A nanobody against a bacterial restriction endonuclease subunit S

The surface covered by this nanobody on its target, a bacterial restriction endonuclease subunit S, consisted mostly of loops. Glycines left backbone groups open to hydrogen bonding, among polar and charged side chains.

Target sequence: MGEVATVSSGGTPNRAIASYWNGSIPWVSTGLINFNFINKVDEYITEEGLDNSSAKLFSQGTLLIAMYGQGKTRGKVAMLNIEATTNQACGAITTNKNILNPLFAFQNLTKRYDEIRDLSNQGGQENLSAGIIKGIEINFPKIPEQQKIASFLSLIDERITTQNKII

Starting nanobody sequence: QVQLVESGGGLVQAGGSLRLSCAASRSISRDTEMGWYRQAPGKQRELVADIFSNGNTDYADSVKGRFTIARDNAKNTAYLQMNSLKPEDTAVYYCNADDLSNPKFNLWGQGTQVTVSS

A model of the two together, with the target as the first chain:
Amino acid sequence: MGEVATVSSGGTPNRAIASYWNGSIPWVSTGLINFNFINKVDEYITEEGLDNSSAKLFSQGTLLIAMYGQGKTRGKVAMLNIEATTNQACGAITTNKNILNPLFAFQNLTKRYDEIRDLSNQGGQENLSAGIIKGIEINFPKIPEQQKIASFLSLIDERITTQNKII
Amino acid sequence: QVQLVESGGGLVQAGGSLRLSCAASRSISRDTEMGWYRQAPGKQRELVADIFSNGNTDYADSVKGRFTIARDNAKNTAYLQMNSLKPEDTAVYYCNADDLSNPKFNLWGQGTQVTVSS
């Protein structure tokens, strides 16, 4: 992973400073990560909040992975469909799009949820570090084939989702 | 200094229902995931269900369709509705509150016994 992507994290502006919050900049908390495309958020920060914290603005197509927690949230992945900031516990994965298609990577990591959680159980602490995330091996064909696979799997997911809503 | 207090355990016949409650003694952050874990004698503690402040839930496969987790953010309380109970559900049930943004803040309750007789 670290050879084909950059791994970073965000930050949380000080909650005691009201002028940092309720602005126009989306801010993703870890609990929003649920094998989904993130189109909306529950909280927003201001430019002042962004500039005065470790928060970082990530582009559409960035992958997020939940790094902490005892429950099932740790190891879940999501893909940003909007430009957004995140808290410090979201691992942000920005792929080199010339080598690794973001949607292909999202689908790959989604299927490997149990494997990824097993990596985070090493040493008795249930945490995914940036180092562990960078060390995740991912196998992929050339970009055109990645695009075909991702498009095909997305069509299958759409049919399953439509069928579940009808049922 | 935050404490988790479980209640609602007890003895119930197979096929019966119980509702567990877990209340935090003080306000917990919006980044906190609440969950229920259980441990039978001689077995490892296992996740039963968890819930985030936005209502996102997850369940162990063994309880899907029978158990429902819910959360009241204003009361800092999580609930576990356990229906169609089986003897295999017999365990001590522990509440957990875990700050997903800070791995150092992880709280456990004292546990409440659930016993399902055949």

Every verdict on binding came from a computed assessment of a predicted structure, and nothing was measured. Residues are numbered sequentially along each chain, not by an antibody scheme.

Initially, the binder's R30, D31 and D58 formed salt bridges with target E43, R15 and K76, respectively. Binder Y37, D50 and D98 hydrogen-bonded to the backbone of the target loop spanning Q70 to K72, while binder L100 rested against target T30 and T73. Each mutant was made from, and compared with, the working design, meaning the best so far.

D31Y+D98S was predicted to be severely damaging. In CDR1, D31 had paired with target R15; in CDR3, D98 had lain against target G69 and Q70 and bonded to the Q70 backbone. The mutant could not be placed reliably, and the effects of removing the two carboxylates could not be separated.

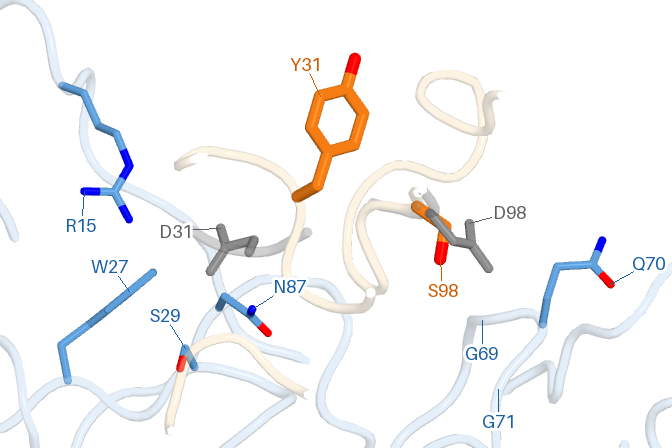
D31Y+D98S is overlaid on the earlier pose near target R15, G69 and Q70, with old side chains gray, new ones orange and target residues blue. These views use one predicted model apiece and draw its polar contacts as dashes; the text follows the consensus of the predictions, so the two can differ.

L100P in CDR3 was far less likely to bind, by the model. No dependable pose remained. Proline may have both withdrawn leucine's contact with target T30 and T73 and constrained the binder loop.

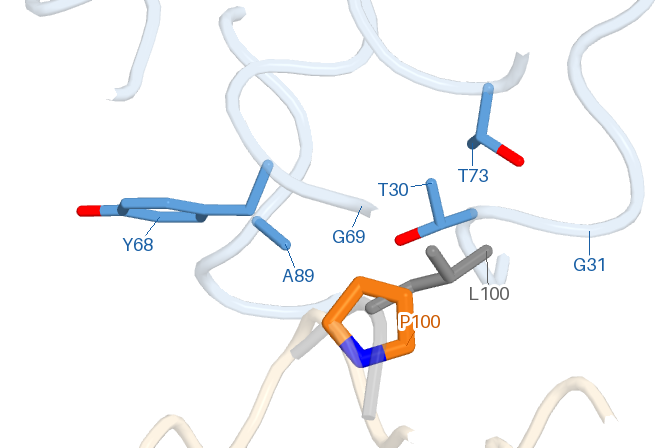
L100P is shown with target T30, Y68 and T73.

For N56D in CDR2, the predicted effect was strongly negative. Asparagine had hydrogen-bonded to the backbone of target G31, whereas the mutant had no clear placement. Aspartate lacks the amide's hydrogen-bond donor, and its charge may have been unwelcome beside a backbone carbonyl.

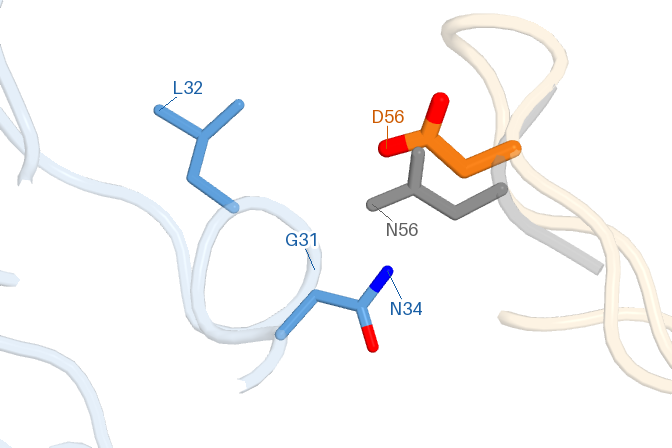
N56D is shown with target G31, L32 and N34.

K104P was far inferior by the score. This CDR3 lysine had made no persistent target contact, so contacts did not explain why the pose became uncertain. Proline may have distorted the loop.

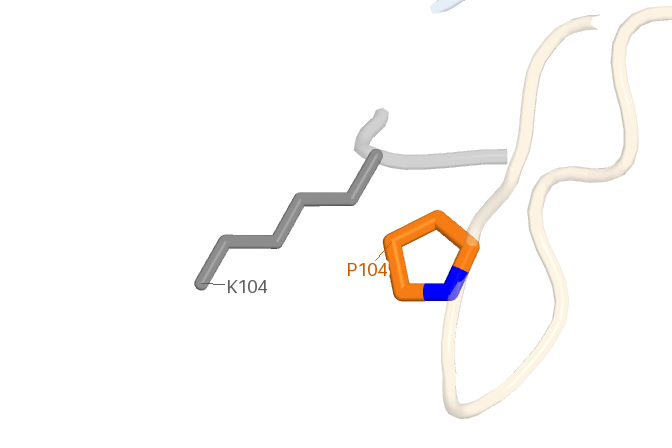
K104P is overlaid on the earlier pose, with no target residue near enough to draw.

D31E was predicted to boost binding. Glutamate preserved the salt bridge to target R15 and added a hydrogen bond to target N87, plausibly because its extra methylene extended the carboxylate's reach. This mutant became the working design.

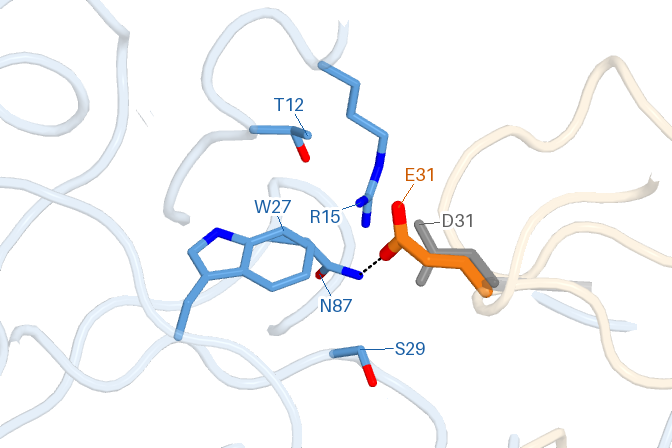
D31E is shown with target R15, S29 and N87.

K52 and E98 entered together in F52K+D98E, which was superior by the score and was carried forward. In CDR2, phenylalanine had touched target G31; lysine also lay against target T73 and hydrogen-bonded to it, despite the nearby positive charge of target K76. E98 kept the bond to the target Q70 backbone and fitted against G69 and Q70. Binder N54 and N96 gained hydrogen bonds to target G31 and Q70, respectively, while binder Y37 lost its bond to Q70. Neither substitution could be credited alone.

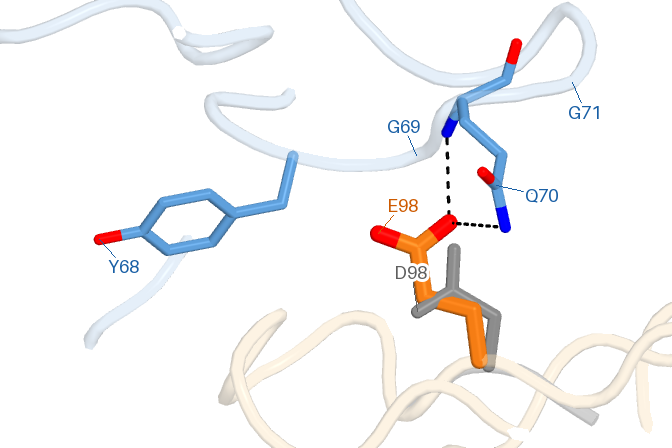
D98E is shown with target G69, Q70 and G71.

R30S in CDR1 was predicted to be tolerated, with little change, and was not kept. Serine only grazed target R15 and E43, giving up the E43 salt bridge, and binder N54 lost its bond to target G31. The salt bridge therefore seemed dispensable.

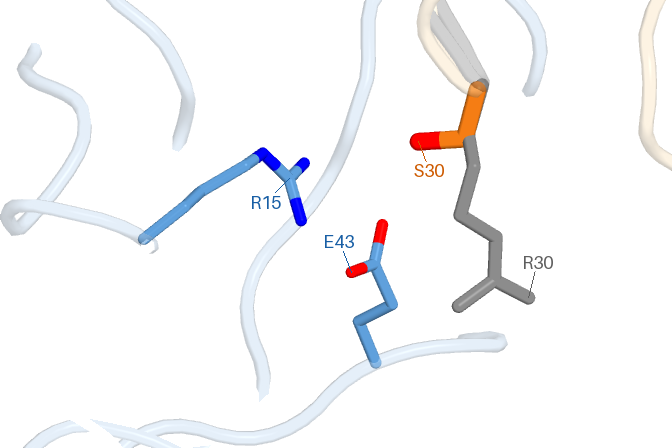
R30S is shown with target R15 and E43.

D50E in CDR2 was more likely to bind, by the model, and joined the working design. Glutamate retained the hydrogen bond to the target K72 backbone and added contact with G71, although binder N56 lost its bond to target G31. The longer acid probably fitted this loop more closely.

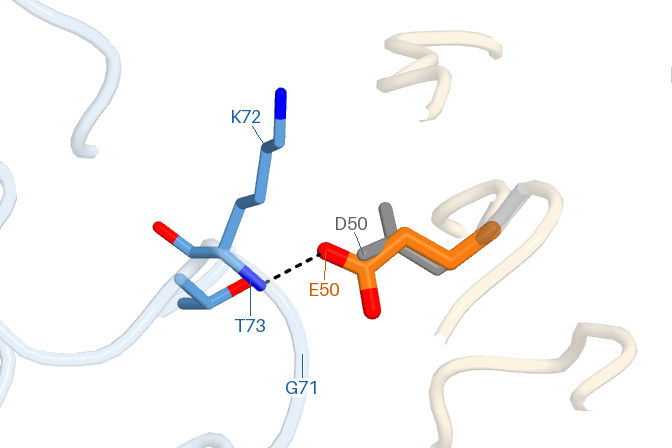
D50E is shown with target G71, K72 and T73.

E98H was predicted to diminish binding sharply. Histidine still met target G69 but lost both the packing and the backbone hydrogen bond at Q70. Its ring apparently could not stand in for a flexible acid.

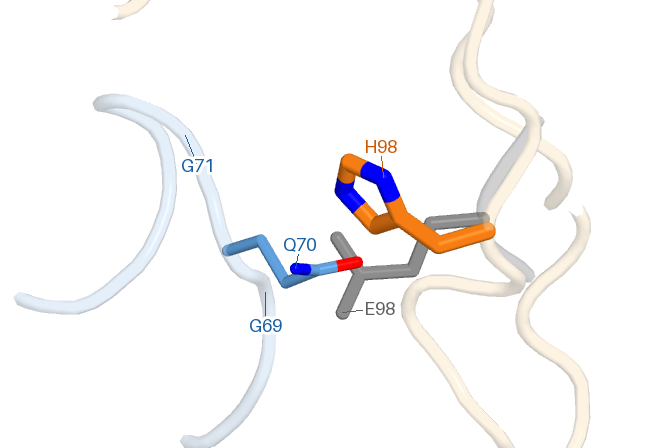
E98H is shown with target G69, Q70 and G71.

L100F was inferior by the score. Phenylalanine kept target T30, left T73 for Y68, G69 and A89, and bonded through its backbone to Q88. Elsewhere, binder E31 lost target S29 and N87, binder E98 lost its packing against target Q70, and binder R30 approached the like charge of target R15. Accommodating the ring seemed to cost more than its new contacts repaid.

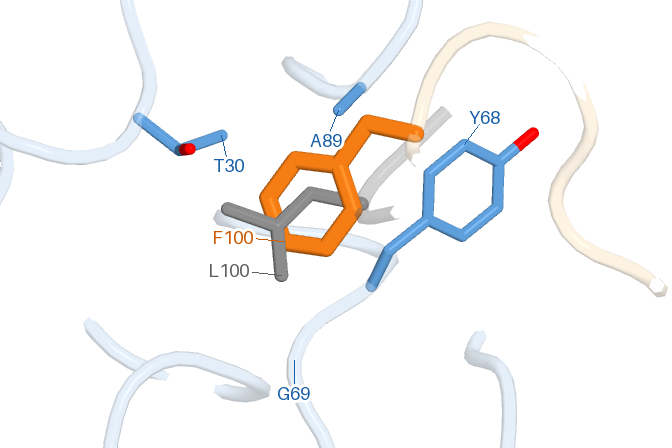
L100F is shown with target T30, Y68, G69 and A89, the old binder overlaid on the new pose.

The reversion E31D had a negative predicted effect. Glutamate had rested against target S29 and bonded to N87, both of which aspartate scarcely reached. This supported the inference that length mattered here.

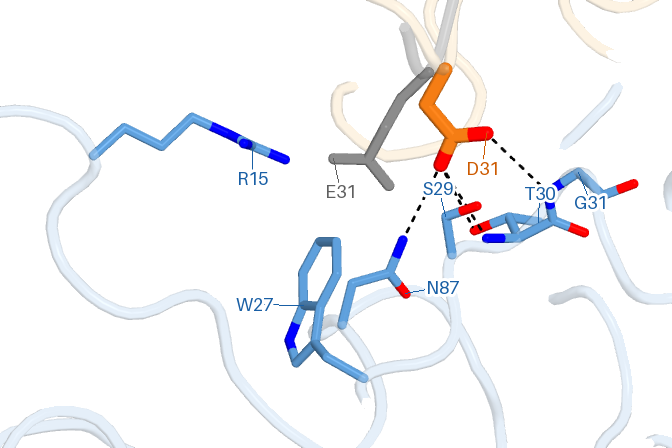
E31D is shown with target R15, S29 and N87.

E31T+E33Q was much less likely to bind, by the model. T31 lost target S29 and N87 and found no lasting replacement, whereas Q33, also in CDR1, preserved the hydrogen bond to target T73. The bond to target G31 passed from binder N54 to N56. The contacts pointed toward position 31, but removing the charge at 33 may also have mattered.

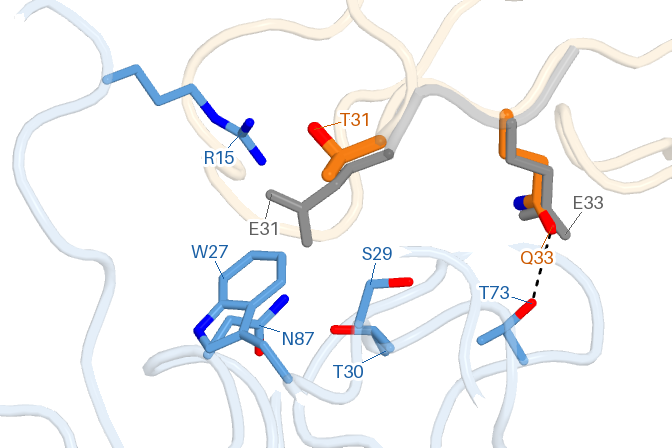
E31T+E33Q is shown with target S29, T73 and N87.

N96Q+L100Y in CDR3 was predicted to be highly damaging. Tyrosine kept target T30 and T73, added Y68 and G69, and hydrogen-bonded to T73. Despite this and some gains elsewhere, target Q70 lost its hydrogen bonds from binder positions 96 and 106 and its contact with binder Y37. Loosening around Q70 was a plausible cause, attributable to either substitution or both.

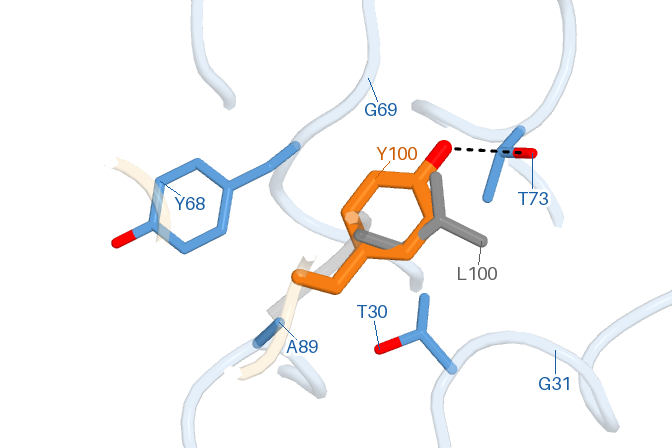
L100Y is shown with target T30, Y68, G69 and T73.

K52L was predicted to diminish binding. Leucine stayed against target G31 and removed the like charge near K76, but gave up the packing and hydrogen bond at T73. Binder E31 also lost target S29, and binder N54 its bond to G31. A purely nonpolar side chain seemed less suited to this polar spot.

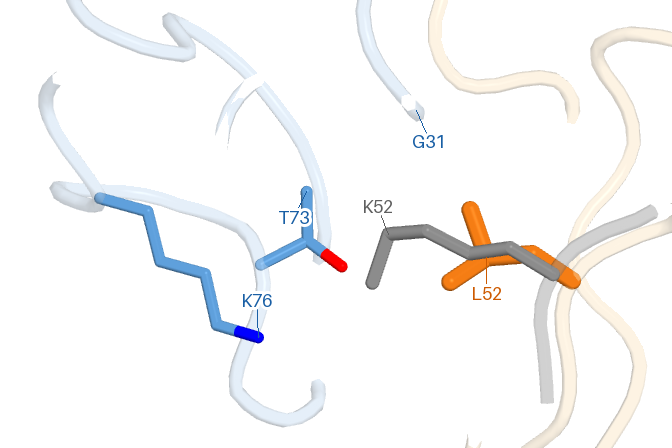
K52L is shown with target G31, T73 and K76.

L100I was far inferior by the score. Isoleucine touched target T30 but no longer T73; binder E31 lost target S29, while binder N56 regained its bond to target G31. Since leucine and isoleucine are isomers, the position of the branch probably mattered more than size.

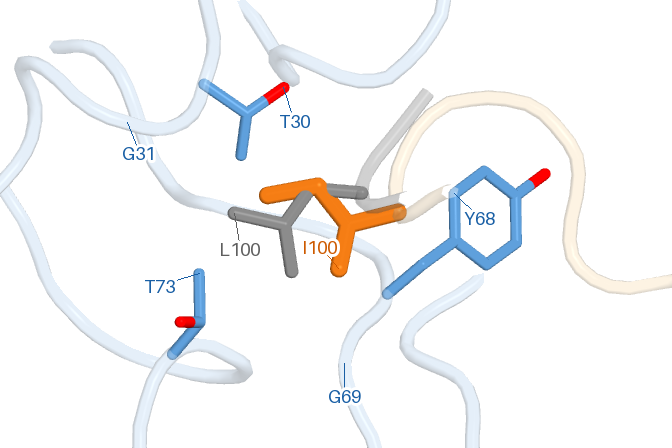
L100I is shown with target T30, G31 and T73.

For E31Q+E50Y, the predicted effect was strongly negative. E31 had engaged target S29 and N87, and E50 target G71 and K72, but the mutant had no trustworthy pose. Either lost charge, or the bulk of tyrosine against the target loop, could have been responsible.

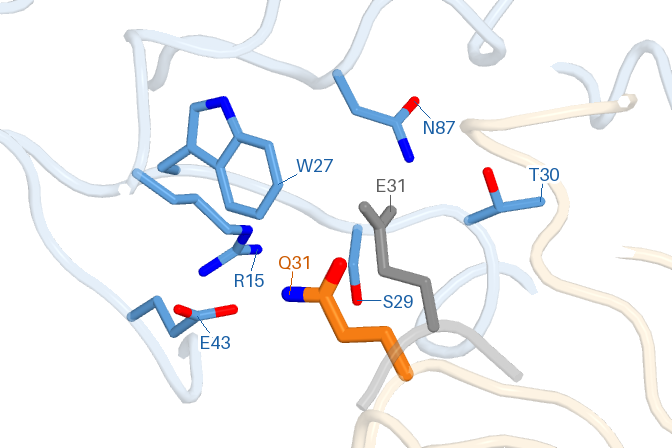
E31Q is overlaid on the earlier pose near target R15, S29 and N87.

K52T was about equal by the score, and the working design kept lysine. Threonine touched target G31 but not T73, and binder E31 lost target S29. Binder N54, however, exchanged its backbone bond to target G31 for packing against G31 and L32 and a hydrogen bond to D42. This compensation, absent with leucine, may explain why losing T73 was tolerated here.

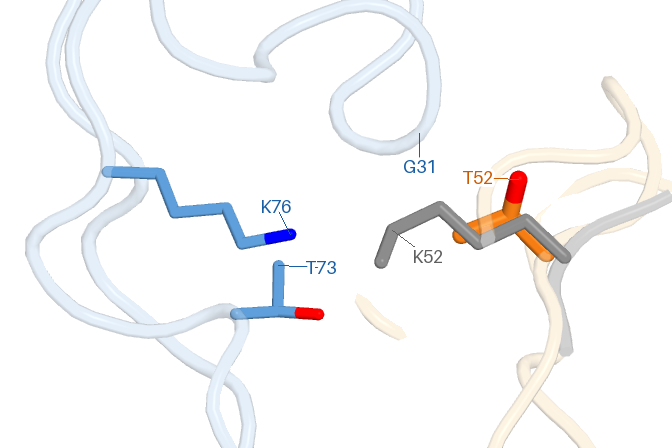
K52T is shown with target G31, T73 and K76.

E31R was predicted to be severely damaging. Where glutamate had engaged target S29 and N87, arginine left the binder without a reliable placement. A long, positive side chain near target R15 probably brought repulsion or crowding.

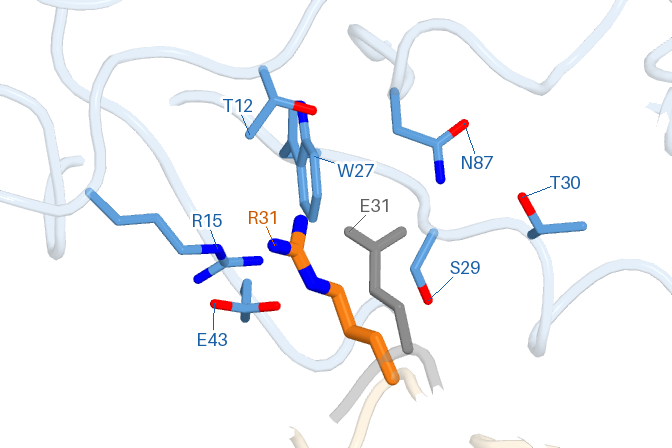
E31R is overlaid on the earlier pose near target R15, S29 and N87.

The best design overall carried D31E+D50E+F52K+D98E. It was far superior to the start by the score, and its interface was predicted with confidence.

Final nanobody sequence: QVQLVESGGGLVQAGGSLRLSCAASRSISRETEMGWYRQAPGKQRELVAEIKSNGNTDYADSVKGRFTIARDNAKNTAYLQMNSLKPEDTAVYYCNAEDLSNPKFNLWGQGTQVTVSS

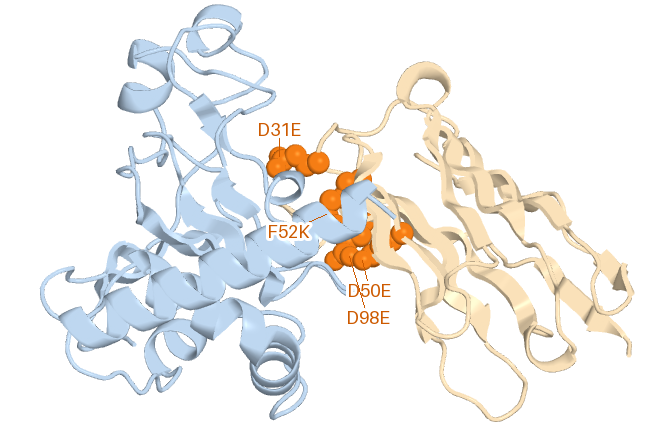
The final complex is shown with the target pale blue, the binder pale orange and the side chains of D31E+D50E+F52K+D98E as orange spheres.

The predictions favored a binder that surrounded the target loop from G69 to T73 with polar side chains long enough to reach it. E50 met target G71 and K72, while E98, introduced only alongside K52, joined binder Y37, N96, N106 and W108 around target Q70. They also favored glutamate at binder position 31, reaching target S29 and N87, and leucine at 100, against target T30 and T73. Position 52 did best with polar lysine or threonine, whereas arginine at 30 was replaceable.

The substitutions to avoid, by the model, were a shorter acid or a positive charge at binder position 31, leucine at 52, aspartate at 56, histidine at 98, phenylalanine or isoleucine at 100, and proline at 100 or 104. Extra contacts from a larger side chain did not help when established ones were lost along the way.